Q: Which surface of ferrous iron transporter C, from Rouxiella aceris, does this minibinder cover?

Target: MANPCSLTDVRDQLAFAGVSNARELSHKLQASEPLVQAMLERLVLMQKAEQVQQPVTLSGQCKTCLQGKKCQSVPYYRLRDQSNV

Starting binder: SREIERTVRAFIREFRKYDPELADATEGPLRRLLAENPHATVSLRHLVRFAREGRVEDAINLARALAEDEDLPEPLRELFRANAEAFARRLRQN

Backbone model:
Amino acid sequence: MANPCSLTDVRDQLAFAGVSNARELSHKLQASEPLVQAMLERLVLMQKAEQVQQPVTLSGQCKTCLQGKKCQSVPYYRLRDQSNV
Amino acid sequence: SREIERTVRAFIREFRKYDPELADATEGPLRRLLAENPHATVSLRHLVRFAREGRVEDAINLARALAEDEDLPEPLRELFRANAEAFARRLRQN
């Protein structure tokens, strides 16, 4: 059962996680992963979040690229550092 | 642009299945508003994908989030609000 999910819910969960992706956030929010991905992209467009490099704990090894030519990774996000005046 | 036009046509095709009169009334204003707010085209593509995949609840939730987005002009927010209601009406009938 998927919960309704708002931009604020995603923002708050991302703030708690620090750096996360749509799959992790959707698990925590019990919400649709595609919906959370769309909301993360909206937060980036609003300049409230930014896409970042994969966490260091995800080594440079590419698990989805058996030929070793290119790594495919899911996008990770964090909230932009905002000094609200 | 060509991307905006493609996305608007795809959205209206999907939205017409839910509310044909509103879809027809929406196409022109939506095209103009996206030309003025091209960043919203990305979110509209997500709505099209959700509608095509039968993810009606995801479409409702995204449209409502866009309708509450103060970074979008009020006319565009009104369009997304109407879209969300049309999707919700269809879900209630099923």
């Amino acid at each position: 059962m998927a919960n309704p999910c708002s931009l604020t819910d995603v923002r708050d969960q991302l703030a708690f996680a620090g750096v996360s992706n749509a799959r992790e956030l959707s698990h925590k929010l019990q919400a649709s992963e595609p919906l959370v991905q769309a909301m993360l992209e909206r937060l980036v467009l609003m300049q409230k979040a930014e896409q970042v490099q994969q966490p260091v704990t995800l080594s440079g090894q590419c698990k989805t690229c058996l030929q070793g030519k290119k790594c495919q990774s899911v996008p990770y996000y964090r909230l932009r550092d905002q000094s609200n005046v | 642009s060509r991307e905006i036009e493609r996305t608007v046509r795809a959205f209206i095709r999907e939205f017409r299945k839910y509310d044909p009169e509103l879809a027809d009334a929406t196409e022109g204003p939506l095209r103009r508003l996206l030309a003025e707010n091209p960043h919203a085209t990305v979110s509209l593509r997500h709505l099209v994908r959700f509608a095509r995949e039968g993810r009606v609840e995801d479409a409702i939730n995204l449209a409502r989030a866009l309708a509450e987005d103060e970074d979008l002009p009020e006319p565009l927010r009104e369009l997304f609000r109407a879209n969300a209601e049309a999707f919700a009406r269809r879900l209630r009938q099923n």

A: Mainly one helical face of the target, where nonpolar Pro34, Leu35, Ala38, Leu45 and Met46 surround charged Glu41 and Arg42, with Ser32 in an adjoining loop. All structures and outcomes here are computed predictions, with no binding measurements behind them.

Q: In the first round, does Val42Asp/Asp58Ile bind less well than the starting design?

A: Yes, less well, as predicted. Asp42, in binder helix 3, still touches target Leu45 but brings negative charge near Glu41. Ile58, in helix 4, rests against target Ser32 and Leu35 without the aspartate's hydrogen bond to Ser32. Either could be costly, and neither is kept.

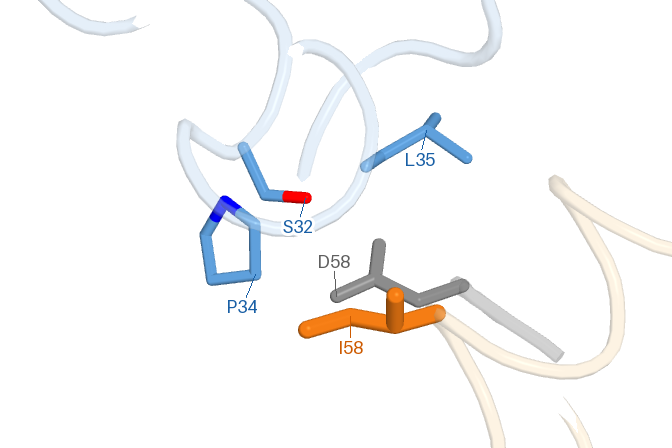
Asp58Ile beside target Ser32, Pro34 and Leu35, with the old side chain gray, the new one orange and the target's residues blue. Dashes in these pictures mark polar contacts in a single prediction; the text follows the consensus of the predictions, so the two can differ.

Q: Does His46Tyr/Leu62Thr/Asp69Gln hurt or help?

A: It hurts predicted binding badly. Originally His46 hydrogen-bonds to target Glu41, Leu62 touches Ala38, and Asp69, in a binder loop, forms a salt bridge with Arg42. The variant has no reliable placement, so its contacts are unknown and the starting design stays.

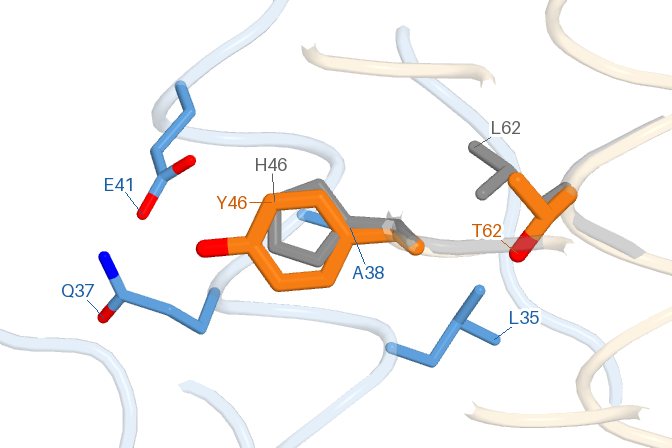
His46Tyr and Leu62Thr laid onto the earlier pose, near target Leu35, Gln37, Ala38 and Glu41.

Q: After Leu62Phe, does binding go down?

A: No, modelled binding goes up. From helix 4, leucine reaches only target Ala38, whereas phenylalanine spans Leu35, Ala38 and Met39. The larger ring probably fills this nonpolar patch more completely. This becomes the best design so far, the base for the next replacement.

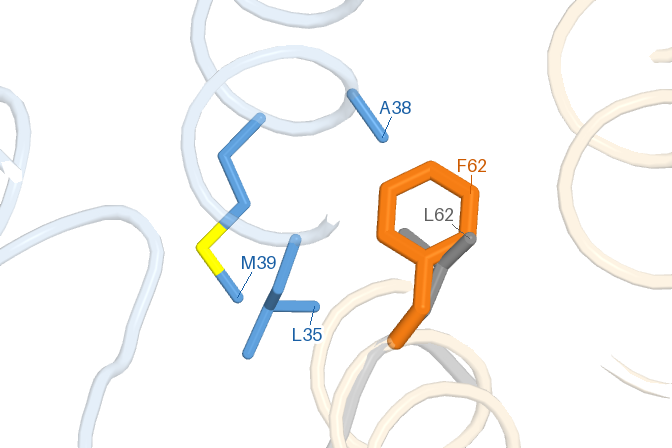
Leu62Phe with target Leu35, Ala38 and Met39.

Q: Would Leu91Ala be a step backward?

A: More like standing still, in the prediction. Neither side chain at this helix 5 position keeps contact with the target, so Leu91 stays.

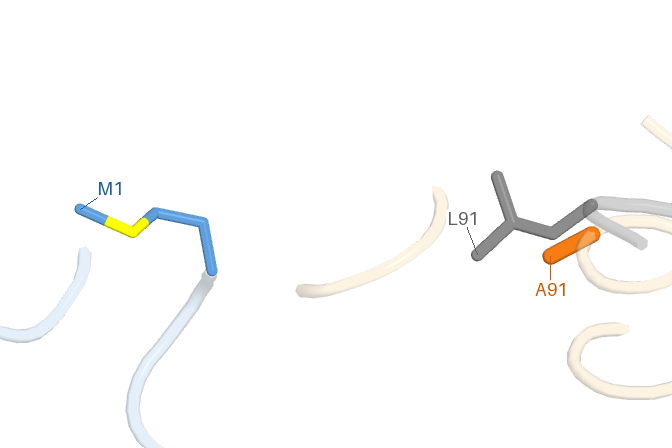
Leu91Ala with target Met1.

Q: Does His39Glu/Phe62Thr bind less well than the best design so far?

A: Yes, far less well by computation, and it is dropped. His39 only grazes target Arg42 and Leu45, while Phe62 covers the nonpolar patch. No dependable pose emerges. Small, polar threonine is a plausible cause, appearing in both variants so far that lack a pose, but it never comes alone.

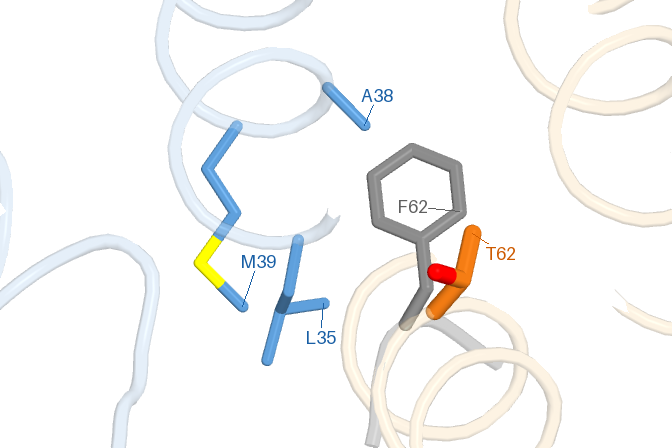
Phe62Thr laid onto the earlier pose, near target Leu35, Ala38 and Met39.

Q: What does His46Asn/Phe50Tyr/Leu72His do to binding?

A: The prediction is much worse, so none is kept. In helix 3, His46 bonds to target Glu41 and Phe50 lies against Pro34, Leu35 and Ala38; Leu72, in a loop, brushes Arg42. The variant cannot be placed with confidence, leaving the cause unresolved.

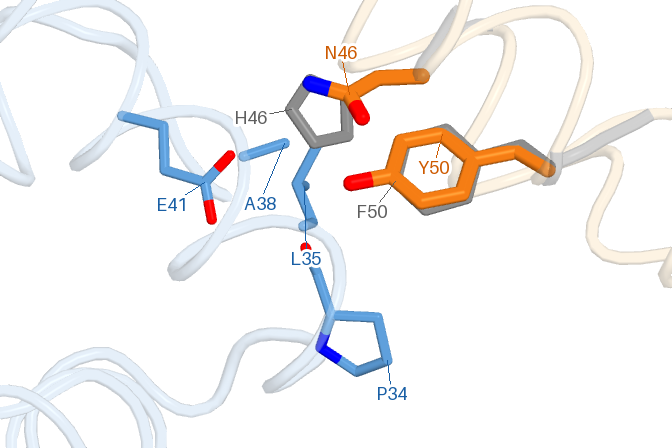
Phe50Tyr and His46Asn laid onto the earlier pose, near target Pro34, Leu35, Ala38 and Glu41.

Q: Does binding fall with Asp58Glu/Asn61Met/Asp71Met?

A: No, it is expected to stay level. Glu58 preserves the hydrogen bond to target Ser32 and reaches Leu35. Met61 touches target Pro4 and Leu35 as asparagine does, and Met71 settles against Met46, which aspartate only skims. The added contact brings no clear gain, and the design is unchanged.

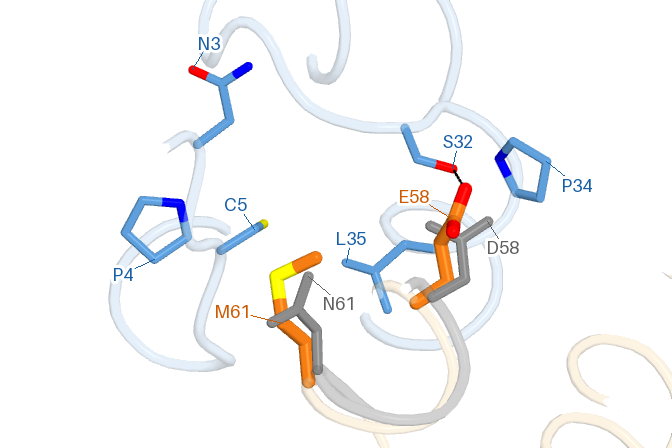
Asn61Met and Asp58Glu with target Asn3, Pro4, Cys5, Ser32, Pro34 and Leu35.

Q: Is Ser43Asp/Ala65Ile/Arg90Lys a setback?

A: No, a predicted step forward, and all three are kept. In helix 3, Asp43 turns serine's hydrogen bond with target Arg42 into a salt bridge. In helix 4, Ile65 extends alanine's contact with target Leu7 to Met39. Position 90 stays off the interface. Charge pairing and fuller packing could both contribute.

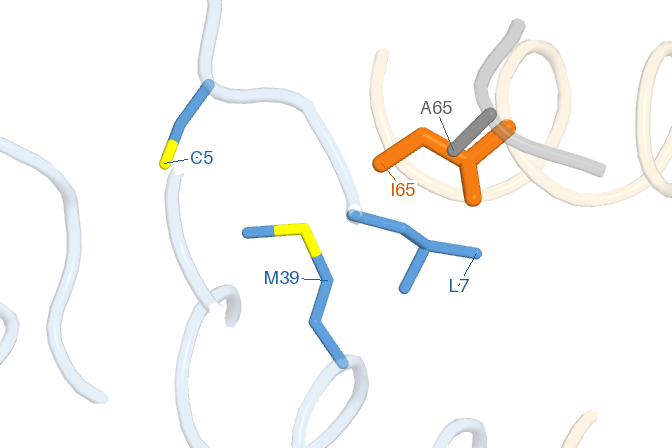
Ala65Ile with target Cys5, Leu7 and Met39.

Q: Does Phe50Ile bind less well than that design?

A: Yes, its predicted binding is far weaker. Phenylalanine covers target Pro34 and Ala38; isoleucine touches Pro34 and Leu35 but misses Ala38. Binder His46 also loses its hydrogen bond to target Glu41. The ring seems to support both packing and its neighbour's position, so Phe50 stays.

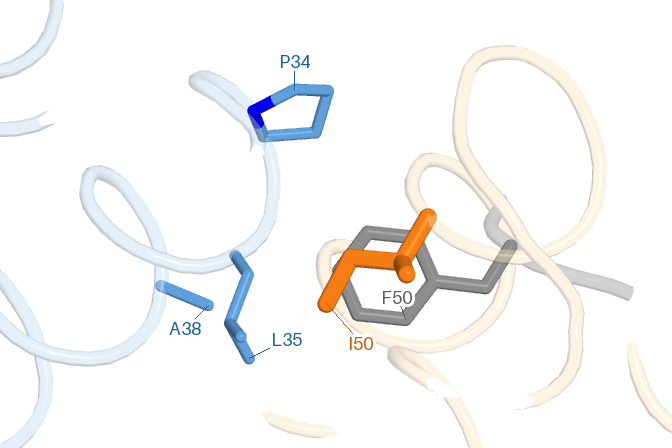
Phe50Ile with target Pro34, Leu35 and Ala38.

Q: Does Leu30Met/His39Asp help or hurt?

A: It helps computed binding, and both are carried forward. Position 30, in helix 2, has no lasting target contact either way, and Asp39 touches target Leu45 just as histidine does. The contacts do not explain the gain.

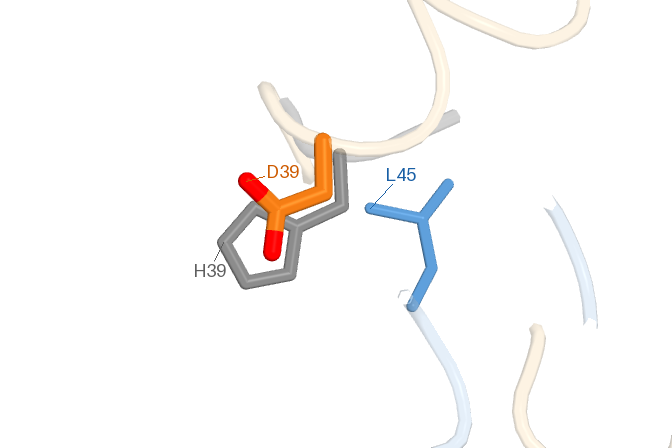
His39Asp with target Leu45.

Q: After Phe50Val, does binding drop?

A: Yes, sharply in the model. Valine reaches only target Pro34, giving up Ala38, and binder His46 again loses its bond to Glu41. As with isoleucine, being nonpolar appears insufficient without the ring's reach. Phe50 remains.

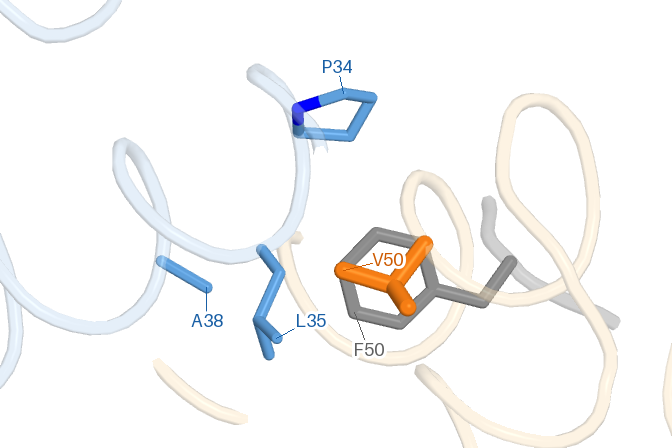
Phe50Val with target Pro34, Leu35 and Ala38.

Q: Would His46Tyr/Ile65Leu/Asp69Asn set the binder back?

A: No, predicted binding holds about steady, and nothing is adopted. Tyr46 trades the hydrogen bond for packing against target Gln37, Ala38 and Glu41. Leu65 keeps isoleucine's partners, while Asn69 gives up the Arg42 salt bridge. Neither polar link looks indispensable here, although gains and losses may cancel.

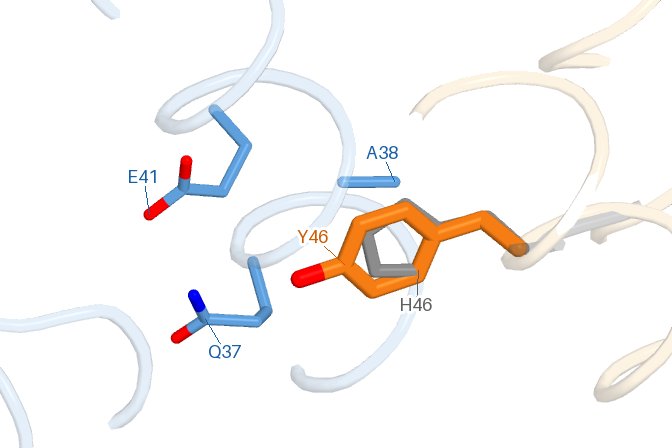
His46Tyr with target Gln37, Ala38 and Glu41.

Q: Does Phe50His/Asp58Ala bind less well than the best design so far?

A: Yes, the prediction is far poorer, and the pair is discarded. His50 leaves target Pro34 and Ala38 to hydrogen-bond with Glu41, while Ala58 loses Ser32. The binder shifts, bringing its His46 and Phe62 against target Leu45. The new bond apparently cannot make up for the lost anchoring.

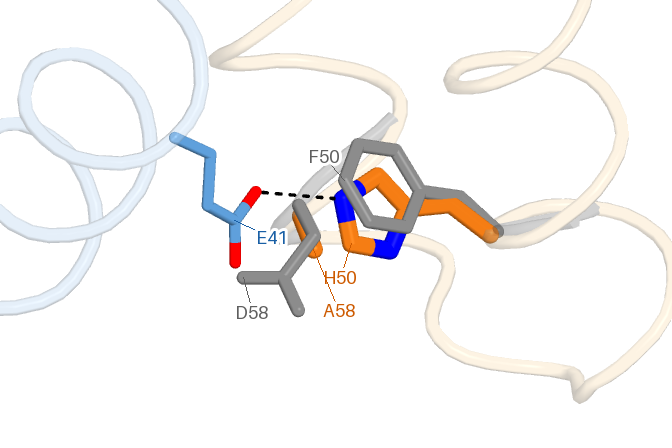
Phe50His and Asp58Ala with target Glu41, the old binder laid onto the new pose.

Q: Is Phe11Tyr helpful or harmful?

A: Neither, as modelled. Both rings sit in helix 1 without steady target contact, so the added hydroxyl gains no partner there. Phe11 stays.

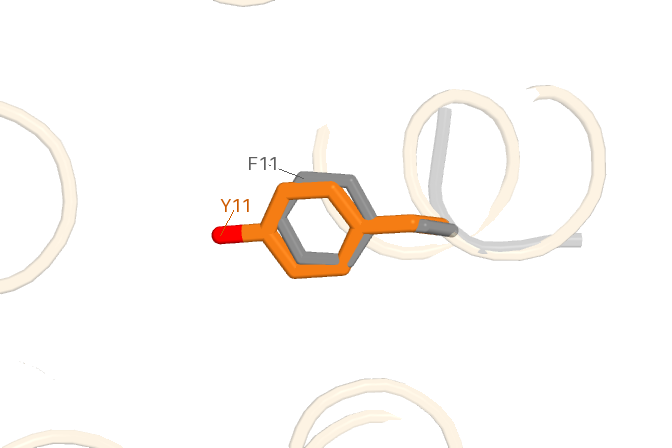
Phe11Tyr, with no target residue close enough to be drawn.

Q: With Asp58His, does binding decline?

A: Yes, expected binding goes down, so Asp58 stays. Histidine still hydrogen-bonds to target Ser32 and also presses against it, while binder Arg55 loses contact with Pro34. The bond alone is evidently not enough; the ring's shape or the missing negative charge may matter.

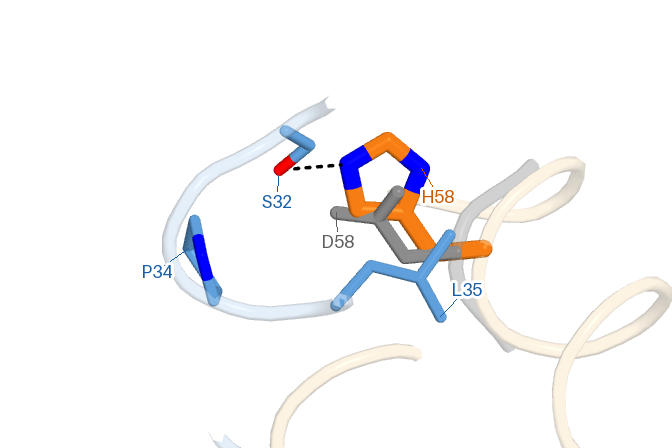
Asp58His with target Ser32, Pro34 and Leu35.

Q: Would Asp43Gln/Asp69Gly be a step backward?

A: Yes, predicted binding worsens, and both aspartates stay. Each forms a salt bridge with target Arg42, whereas Gln43 merely rests against Arg42 and Leu45, and Gly69 hardly reaches Arg42. Binder Asp71 picks up a bridge, seemingly without compensating. Losing both original bridges may cost more than losing one, though glycine could also loosen the loop.

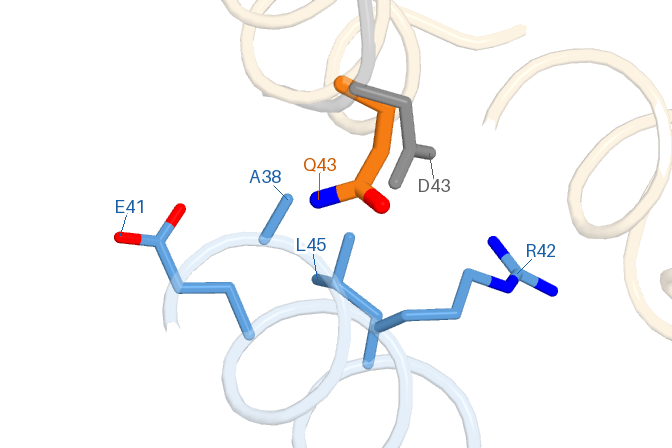
Asp43Gln with target Ala38, Glu41, Arg42 and Leu45.

Q: Does Asp58Glu/Leu66Lys/Leu72Gln bind less well?

A: Yes, far less well in the prediction, with no trustworthy pose, so it is dropped. Beforehand, Asp58 bonds to target Ser32, and both leucines graze Arg42. Glu58 is tolerated in an earlier round, so suspicion falls on the others: lysine might repel Arg42, or the leucines might support the binder's fold.

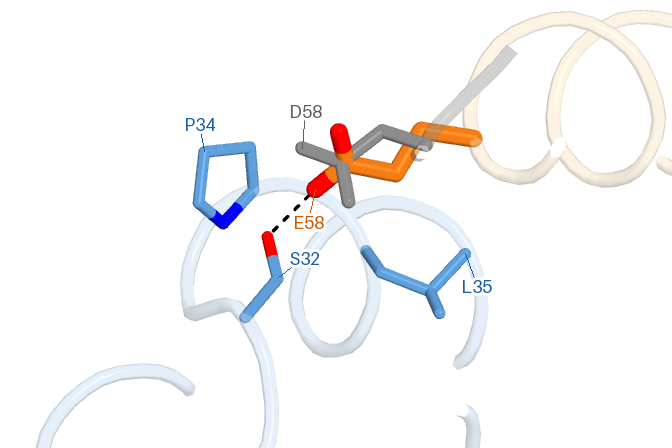
Asp58Glu laid onto the earlier pose, near target Ser32, Pro34 and Leu35.

Q: Which design comes out best overall?

A: The one carrying Leu30Met/His39Asp/Ser43Asp/Leu62Phe/Ala65Ile/Arg90Lys. It is predicted to bind far better than the start, with a confidently modelled interface.

Final binder: SREIERTVRAFIREFRKYDPELADATEGPMRRLLAENPDATVDLRHLVRFAREGRVEDAINFARILAEDEDLPEPLRELFRANAEAFARKLRQN

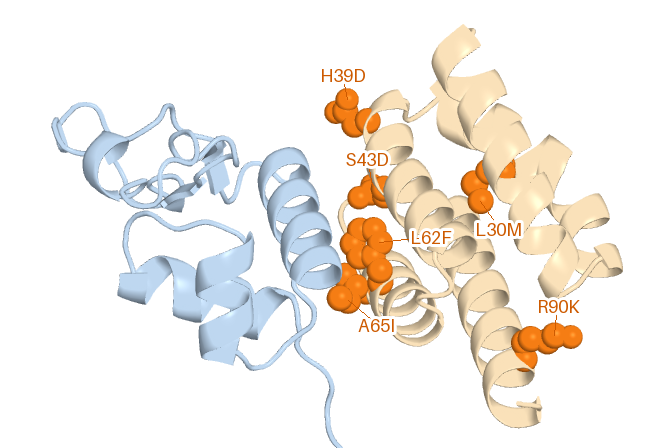
The whole final complex, with the target pale blue, the binder pale orange and side chains that differ from the start as orange spheres.

Q: What does this target want from a binder?

A: The predictions favor large nonpolar side chains over its nonpolar patch. The clearest cases are the binder's Phe50, on target Pro34 and Ala38, and Phe62, on Leu35, Ala38 and Met39. Isoleucine, or perhaps leucine, at binder position 65 extends that cover to target Leu7.

Around this core they favor acidic partners for target Arg42, at binder positions 43 and 69, though the latter can yield in some combinations. Binder position 58 suits aspartate, or possibly glutamate, bonded to target Ser32, and position 46 takes histidine or possibly tyrosine beside Glu41.

They argue against smaller aliphatic side chains at binder position 50 and histidine at 58. On less certain evidence from combined replacements, they also disfavor polar residues at 50 or 62, acid at 42 near target Glu41, and removing both aspartates that hold Arg42.